Antibody recognition of a DUF1259 domain-containing protein

The antibody Fv studied here covers a largely helical surface of a DUF1259 domain-containing protein, where arginines and lysines lie among small hydrophobic patches.

Target sequence: MPKKASLCKQFSRIIRGQSGFAGGKCVATINRNQIKATILGKRFRVTSSFSFESLNQKTGKALCLGRAAFLQKEVNPFISAIRKQGIRVSSIRNEWLFDRPRLIYVNMEAVDKPLAFARKVRRALDAIPS

Starting binder: VH: QVQLQESGPGLVKPSETLSLTCTVSGFSVDDYSLHWVRQAPGKGLEWLGVIDNPDSTEYNTPFTSRLTISVDTSKNQFSLKLSSVTAADTAVYYCARDSDSALDHWGQGTLVTVSS VL: EIVLTQSPDFQSVTPKEKVTITCRASQSVFKLLHWYQQKPDQSPKLLIKHASTLASGIPSRFSGSGSGTDFTLTINSLEAEDAATYYCQQDFITPLTFGQGTKLEIK

This is the structural model for those sequences.
């Protein structure tokens, strides 16, 4: 039987993010180091995070959330792909007043098996044109 | 070096259960999603299902009532059971590893014939 | 279910020629399409992932292109060892599906 920490490692591997597990919550963090961003002229590390928590041991389902940063041209392709995966989008927004380049943040939510959610997120991220 | 190898009986009687095991080396079954794919003689490839861990599986729609995929971490193996087989289930069965959303390593395949 | 239709089903080709195989999806799979090579009596081998990325160890004469519904596998200078059946496979929505295959033979 996989444990929650092992499940978080698998979740983060599928997402291709750095894993962190604490307090019953798993977070996979993607760093987009290739984006050289600033806010108010200061360097800013662009990150996206995806998480699961409140795992139901009987169903294997958890609350799965995402907060991801995108360049403007990436947003619509990502939204199209993530919605076709059946994941709800809860917000699309500017986050910072003075970012360069412009970053758009997308929040998303689902109740799903964590690894199924991770696969759906990875597929939507991979749908974005390189 | 990553390797996958299917094993199990090559002949199964109709209405019985087809049972196969995939033994892997060079990686842990805990670290990858693992798939079964089959190919009827002279035909194309058909995806059967995937297992991520003992509690996370997904099956192709026609097989949801007959197919069970399971994993045994202590033996570094995963398995397939297909119940109520018919001649239509005669195929080469492959196990495969999912890495980066593609099936990057496959077993050699094992032919299973369903015949009286 | 996403249906993948390959063209042609069969092609007899001369060595050193350029070969093009197409795969059409019944709905958009974005770039989540992979190509496999299967030689007689062998298991499939991953050639191209995500429409255009060459898998490790695959010769550069193989290339892939496309997105959405229309995809192409190209072999720029066919070699005798490329005689095989080629399959496209989508990984956007389960169930995962394969095209019906394209068999290449050497003249």
């Amino acid at each position: 039987m996989p444990k929650k920490a092992s499940l978080c490692k698998q979740f983060s591997r599928i997402i291709r993010g750095q894993s962190g597990f604490a307090g019953g919550k798993c977070v996979a963090t993607i760093n987009r180091n290739q984006i050289k961003a600033t806010i108010l002229g200061k360097r800013f590390r662009v990150t996206s995070s995806f998480s699961f928590e409140s795992l139901n041991q009987k169903t294997g389902k958890a609350l799965c959330l995402g907060r991801a940063a995108f360049l403007q041209k990436e947003v619509n392709p990502f939204i199209s792909a993530i919605r076709k995966q059946g994941i709800r989008v809860s917000s699309i927004r500017n986050e910072w007043l003075f970012d360069r380049p412009r970053l758009i943040y997308v929040n998303m939510e689902a109740v799903d098996k964590p690894l199924a959610f991770a696969r759906k997120v990875r597929r939507a991220l991979d749908a974005i044109p390189s | 070096q990553v390797q996958l190898q299917e094993s199990g009986p090559g002949l199964v009687k109709p209405s019985e259960t087809l049972s196969l095991t995939c033994t892997v080396s060079g990686f842990s079954v805990d670290d990858y999603s693992l798939h079964w794919v089959r190919q009827a003689p002279g035909k194309g490839l058909e995806w059967l299902g995937v297992i991520d861990n003992p509690d996370s599986t997904e099956y192709n729609t026609p097989f949801t009532s007959r197919l069970t995929i399971s994993v045994d971490t202590s033996k570094n193996q995963f398995s397939l059971k297909l119940s109520s087989v018919t001649a239509a289930d005669t195929a080469v069965y492959y196990c495969a590893r999912d890495s980066d959303s593609a099936l990057d390593h496959w077993g050699q395949g094992t032919l299973v014939t369903v015949s009286s | 279910e996403i249906v993948l239709t390959q063209s042609p089903d069969f092609q007899s080709v001369t060595p050193k020629e350029k070969v093009t195989i197409t795969c059409r999806a019944s709905q958009s799979v974005f770039k989540l399409l992979h190509w496999y090579q299967q030689k007689p009596d062998q298991s499939p081998k991953l050639l191209i992932k995500h429409a255009s990325t060459l898998a490790s160890g695959i010769p550069s004469r193989f290339s892939g292109s496309g997105s959405g519904t229309d995809f192409t596998l190209t072999i720029n200078s066919l070699e005798a060892e490329d005689a095989a059946t080629y399959y496209c496979q989508q990984d956007f929505i389960t169930p995962l599906t394969f095209g019906q295959g394209t068999k290449l033979e050497i003249k």

All structures and binding outcomes here come from computation rather than measurement. Binder residues are marked VH or VL and numbered sequentially along each chain; unmarked residues belong to the target. The starting design is the initial lead.

In the first trial, if VH p.Glu58Ile is made, binding is predicted to be poorer. The CDR-H2 glutamate forms a salt bridge with Arg119, which isoleucine cannot do. The variant has no reliable modelled placement, so lost charge pairing is only an inferred cause.

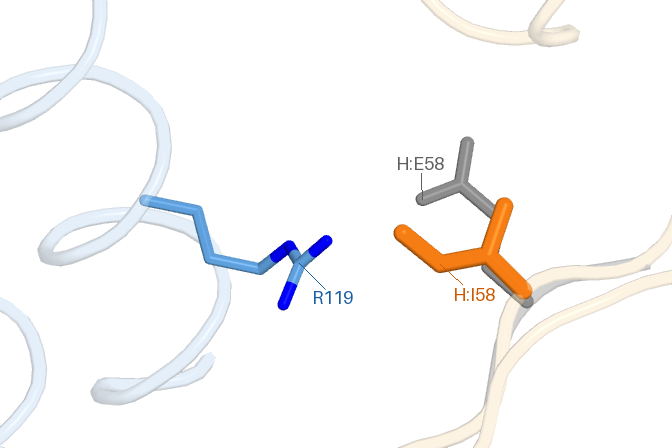
VH p.Glu58Ile beside Arg119, with the old side chain gray, the new one orange and target residues blue. Here and below, any dashes link polar atoms that lie close in one sampled model; the discussion ignores those that don't recur across predictions.

The variant combining VH p.Asn53Phe and VL p.Phe30Trp is predicted to be affinity-lowering. VH Asn53 only grazes Pro2, Leu7, Gln10 and Leu115, while VL Phe30 in CDR-L1 rests against Ser80, Ala81, Lys84 and Ala127. Either larger replacement might crowd its site, but no dependable structure emerges to show this.

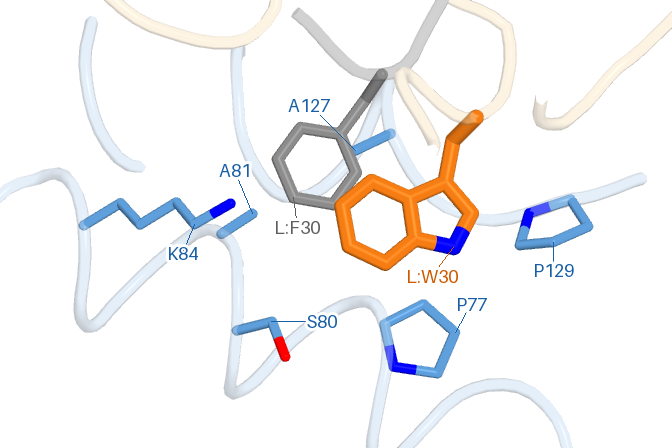
VL p.Phe30Trp with Pro77, Ser80, Ala81, Lys84, Ala127 and Pro129.

Compared with the current lead, the VH p.Ser101Leu variant is judged better in predicted binding. The CDR-H3 serine scarcely reaches Arg16, Arg122 and Asp126, whereas leucine lies against Arg122 and Arg123. Arginine has a hydrocarbon stem below its charged tip, and covering it plausibly explains the gain. The substitution is kept.

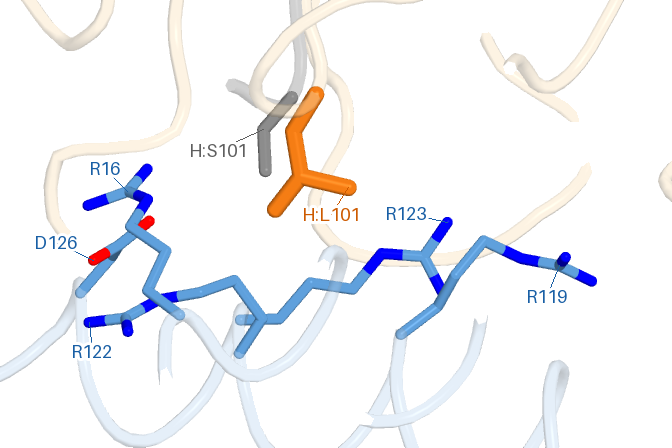
VH p.Ser101Leu with Arg16, Arg119, Arg122, Arg123 and Asp126.

For the binder carrying VL p.Phe92Asn, predicted association is strongly disfavored. The CDR-L3 phenylalanine contacts Ala81 and Lys84 and makes a backbone hydrogen bond to Gln85. A small polar amide probably cannot replace the ring's packing, although the variant's position is uncertain.

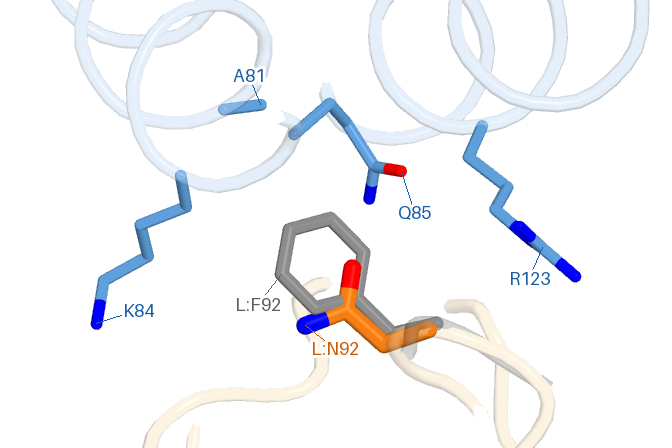
VL p.Phe92Asn, overlaid on the earlier pose, with Ala81, Lys84, Gln85 and Arg123.

Substitution VL p.Ile93Ala is predicted to underperform the current lead by a wide margin. The isoleucine only brushes Lys84 and Gln85, and the variant cannot be placed reliably, so contacts do not explain the loss. The side chain may help shape CDR-L3.

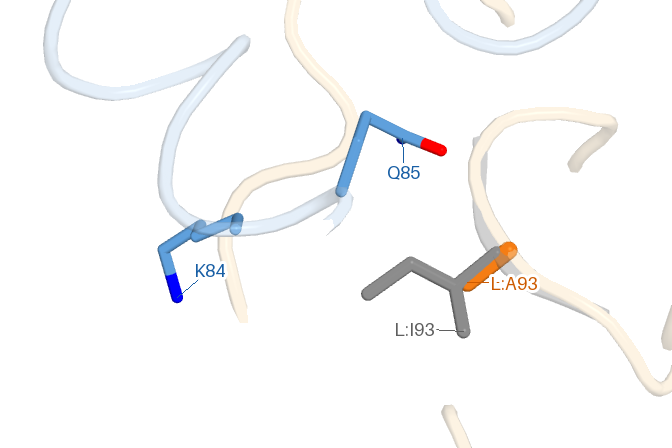
VL p.Ile93Ala, overlaid on the earlier pose, with Lys84 and Gln85.

The variant with VH p.Asp30Glu and VH p.Asn53Gly is expected to bind far worse. VH Asp30 in CDR-H1 makes a backbone hydrogen bond to Gln10, and VH Asn53 skims Leu7, Gln10 and Leu115. A longer acid or a flexible glycine could unsettle these loops, but the modelled complex is unreliable and the effects are inseparable.

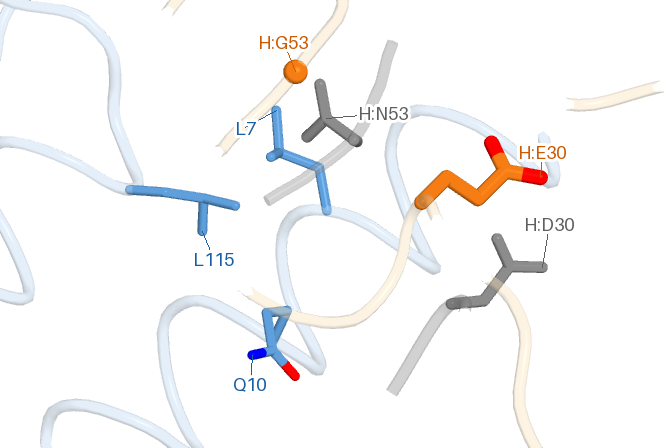
VH p.Asp30Glu and VH p.Asn53Gly with Leu7, Gln10 and Leu115.

If VH p.Asn53Ala and VL p.Thr94Asp are made together, binding is predicted to be far better. VH Ala53 turns a marginal contact with Gln10 into a backbone hydrogen bond. In CDR-L3, VL Asp94 forms a salt bridge with Arg123, which threonine hardly reached. Elsewhere, VH Asp52 gains a salt bridge with Arg13, VH Glu58 gains one with Lys113, and VH Ser56 settles against Leu115. Better charge pairing across this basic surface is a likely reason, though neither substitution can be credited alone. Both enter the current lead.

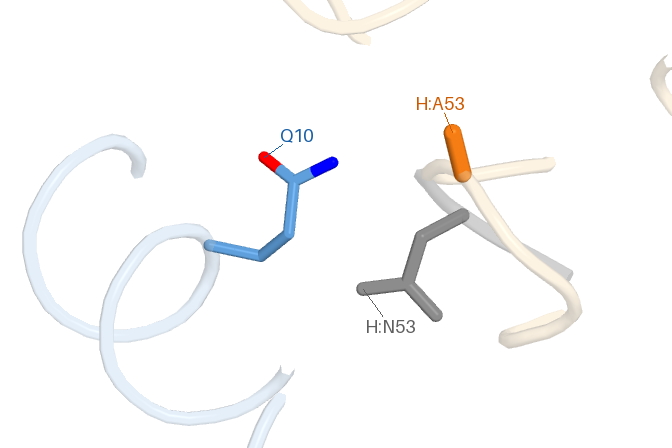
VH p.Asn53Ala beside Gln10, with the old binder overlaid on the new pose.

Variant VH p.Thr57Ser is computed to be affinity-preserving. Serine makes a backbone hydrogen bond to Lys113, which the CDR-H2 threonine only grazes. The added bond brings no evident advantage, and threonine stays.

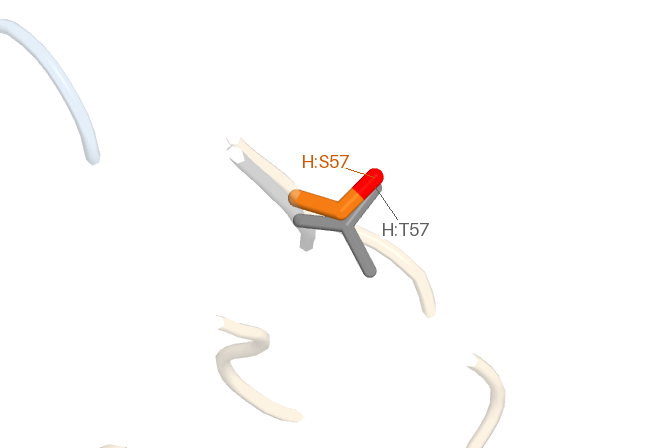
VH p.Thr57Ser, with no target residue near enough to be drawn.

Assessed against the current lead, the variant with VL p.Asp91Glu and VL p.Leu96Tyr has far worse predicted binding. VL Asp91 holds Arg123 through a salt bridge and a backbone hydrogen bond, and glutamate loses both. VL Tyr96 packs against Arg123 and hydrogen-bonds to it, where leucine made little contact. VH Glu58 also gains a bridge to Arg123 but loses Lys113, and VL Asp94 loses its own bridge to Arg123. The new contacts apparently displace a more favorable arrangement.

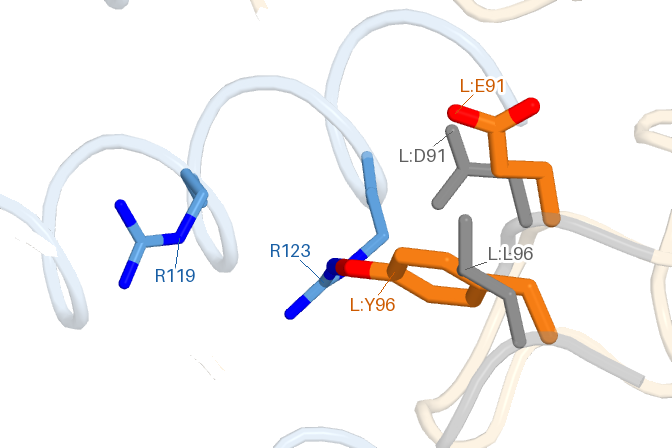
VL p.Asp91Glu and VL p.Leu96Tyr with Arg119 and Arg123.

For the binder carrying VL p.Lys31Arg and VL p.Asp91Ser, modelled association is favored over the current lead. The CDR-L1 lysine lies loosely by the target's C-terminal end, whereas arginine hydrogen-bonds to the Asp126 backbone and lies against Ala127 and Pro129. VL Ser91 gives up the salt bridge to Arg123 but keeps the backbone bond. VL Leu32 and VL His50 gain packing against Asp126, while VL Phe92 loses its contacts with Arg123. The closer fit around Asp126 may outweigh these losses, and both substitutions are carried forward.

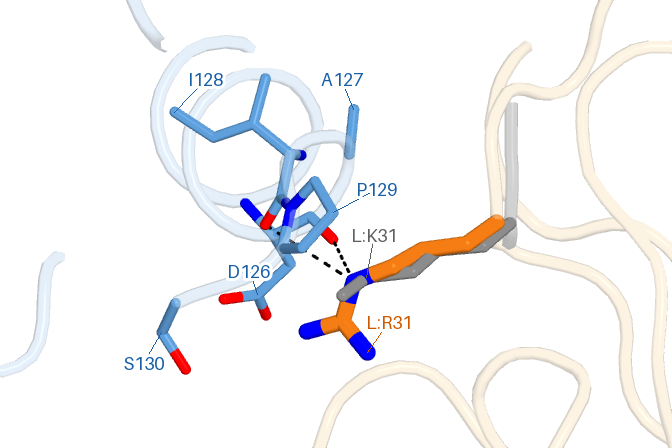
VL p.Lys31Arg with Asp126, Ala127, Ile128, Pro129 and Ser130.

The substitution set VH p.Asp52Arg and VL p.Arg31Met is predicted to fall far short of the current lead. VH Asp52 bridges Arg13 and Arg119 and touches Ile14, so an arginine there would face like charges. Methionine cannot reproduce the hydrogen bond from VL Arg31 to Asp126. Either could be responsible, and no trustworthy pose is available.

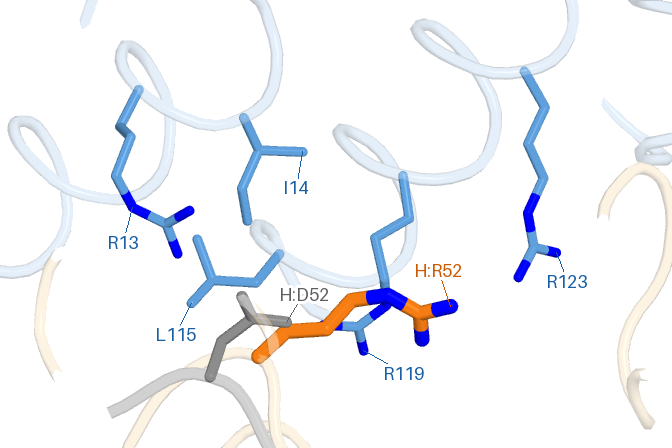
VH p.Asp52Arg, overlaid on the earlier pose, with Arg13, Ile14, Leu115, Arg119 and Arg123.

The variant with VL p.Phe30Val and VL p.Asp94Glu is expected to bind much worse. Valine retains Ala127 but no longer covers Ser80, Ala81 or Lys84. VL Glu94 keeps the bridge to Arg123 and adds one to Arg119, while VH Glu58 loses its bridge to Arg119 and VH Leu101 its packing against Asp126. The longer acid may merely redistribute charge pairs while the smaller side chain sacrifices packing.

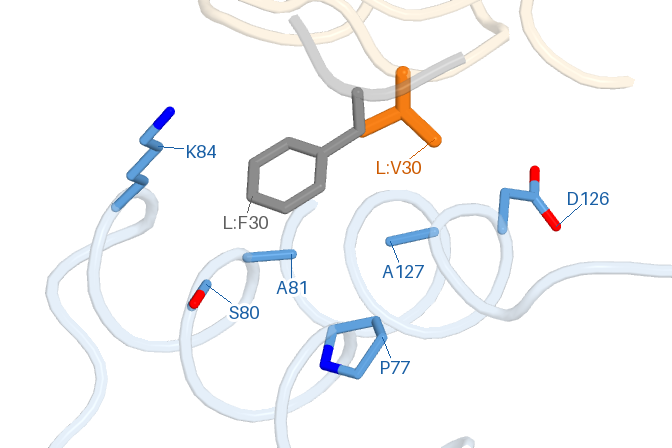
VL p.Phe30Val with Pro77, Ser80, Ala81, Lys84, Asp126 and Ala127.

If VL p.Phe30Gly and VL p.Asp94Ser are made, predicted binding is far poorer. Glycine removes the ring covering Ser80, Ala81, Lys84 and Ala127, and serine removes the charge paired with Arg123. Both losses may contribute, though the variant finds no convincing placement.

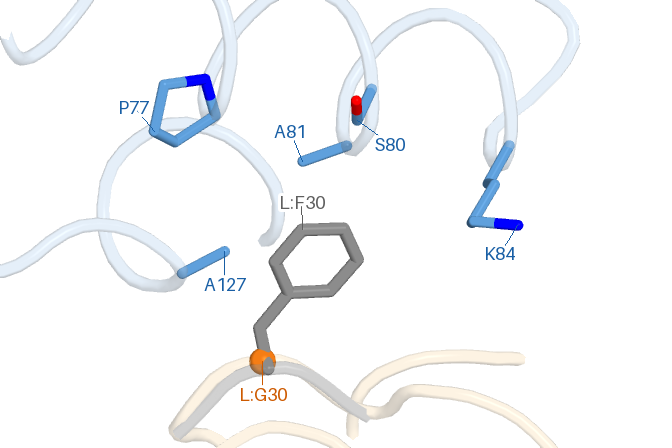
VL p.Phe30Gly, overlaid on the earlier pose, with Pro77, Ser80, Ala81, Lys84 and Ala127.

The variant combining VH p.Ser33His and VH p.Glu58Ser is computed to be strongly affinity-lowering. In CDR-H1, histidine packs against Ile14, where serine only brushed Arg13. VH Ser58, however, forfeits the bridges to Lys113 and Arg119. Backbone bonds from VH Asp30 to Gln10 and VH Asp31 to Arg13 also disappear, as does the bridge from VH Asp52 to Arg13. The added packing seems too little to replace this polar network.

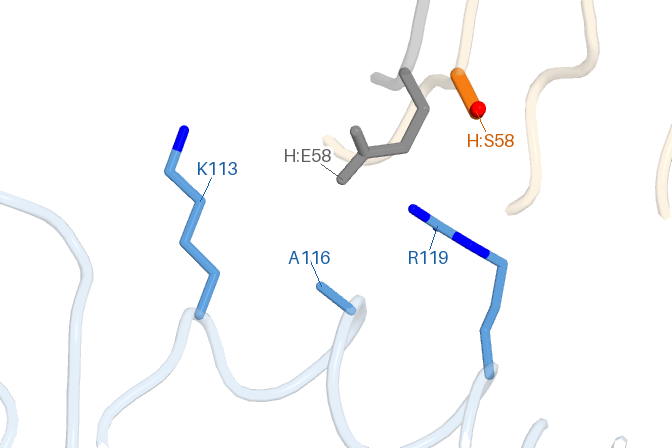
VH p.Glu58Ser with Lys113, Ala116 and Arg119.

The best design from these trials carries VH p.Asn53Ala and p.Ser101Leu with VL p.Lys31Arg, p.Asp91Ser and p.Thr94Asp. It is predicted to bind far better than the start, with a confidently modelled interface.

Final binder: VH: QVQLQESGPGLVKPSETLSLTCTVSGFSVDDYSLHWVRQAPGKGLEWLGVIDAPDSTEYNTPFTSRLTISVDTSKNQFSLKLSSVTAADTAVYYCARDSDLALDHWGQGTLVTVSS VL: EIVLTQSPDFQSVTPKEKVTITCRASQSVFRLLHWYQQKPDQSPKLLIKHASTLASGIPSRFSGSGSGTDFTLTINSLEAEDAATYYCQQSFIDPLTFGQGTKLEIK

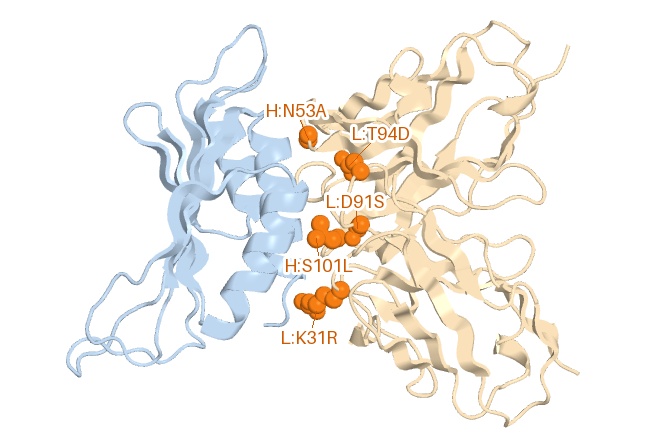
The whole final complex, with the target pale blue, the binder pale orange and side chains that differ from the start as orange spheres.

Against this target, the predictions favor acids facing the basic residues: VH Asp52 at Arg13 and Arg119, VH Glu58 at Lys113 and Arg119, VH Asp100 at Arg16, and VL Asp94 at Arg123. They also favor phenylalanines at VL 30 and 92 over Ala81 and Lys84, isoleucine at VL 93, and leucine at VH 101 along Arg122 and Arg123. Alanine at VH 53, arginine at VL 31 and serine at VL 91 accompany hydrogen bonds involving the backbone, though these, like VL Asp94, are supported only by paired substitutions. The predictions disfavor designs that remove or reverse the CDR-H2 charges, shrink the hydrophobic VL side chains, or gain new contacts at the expense of the network around Arg13, Arg119 and Arg123.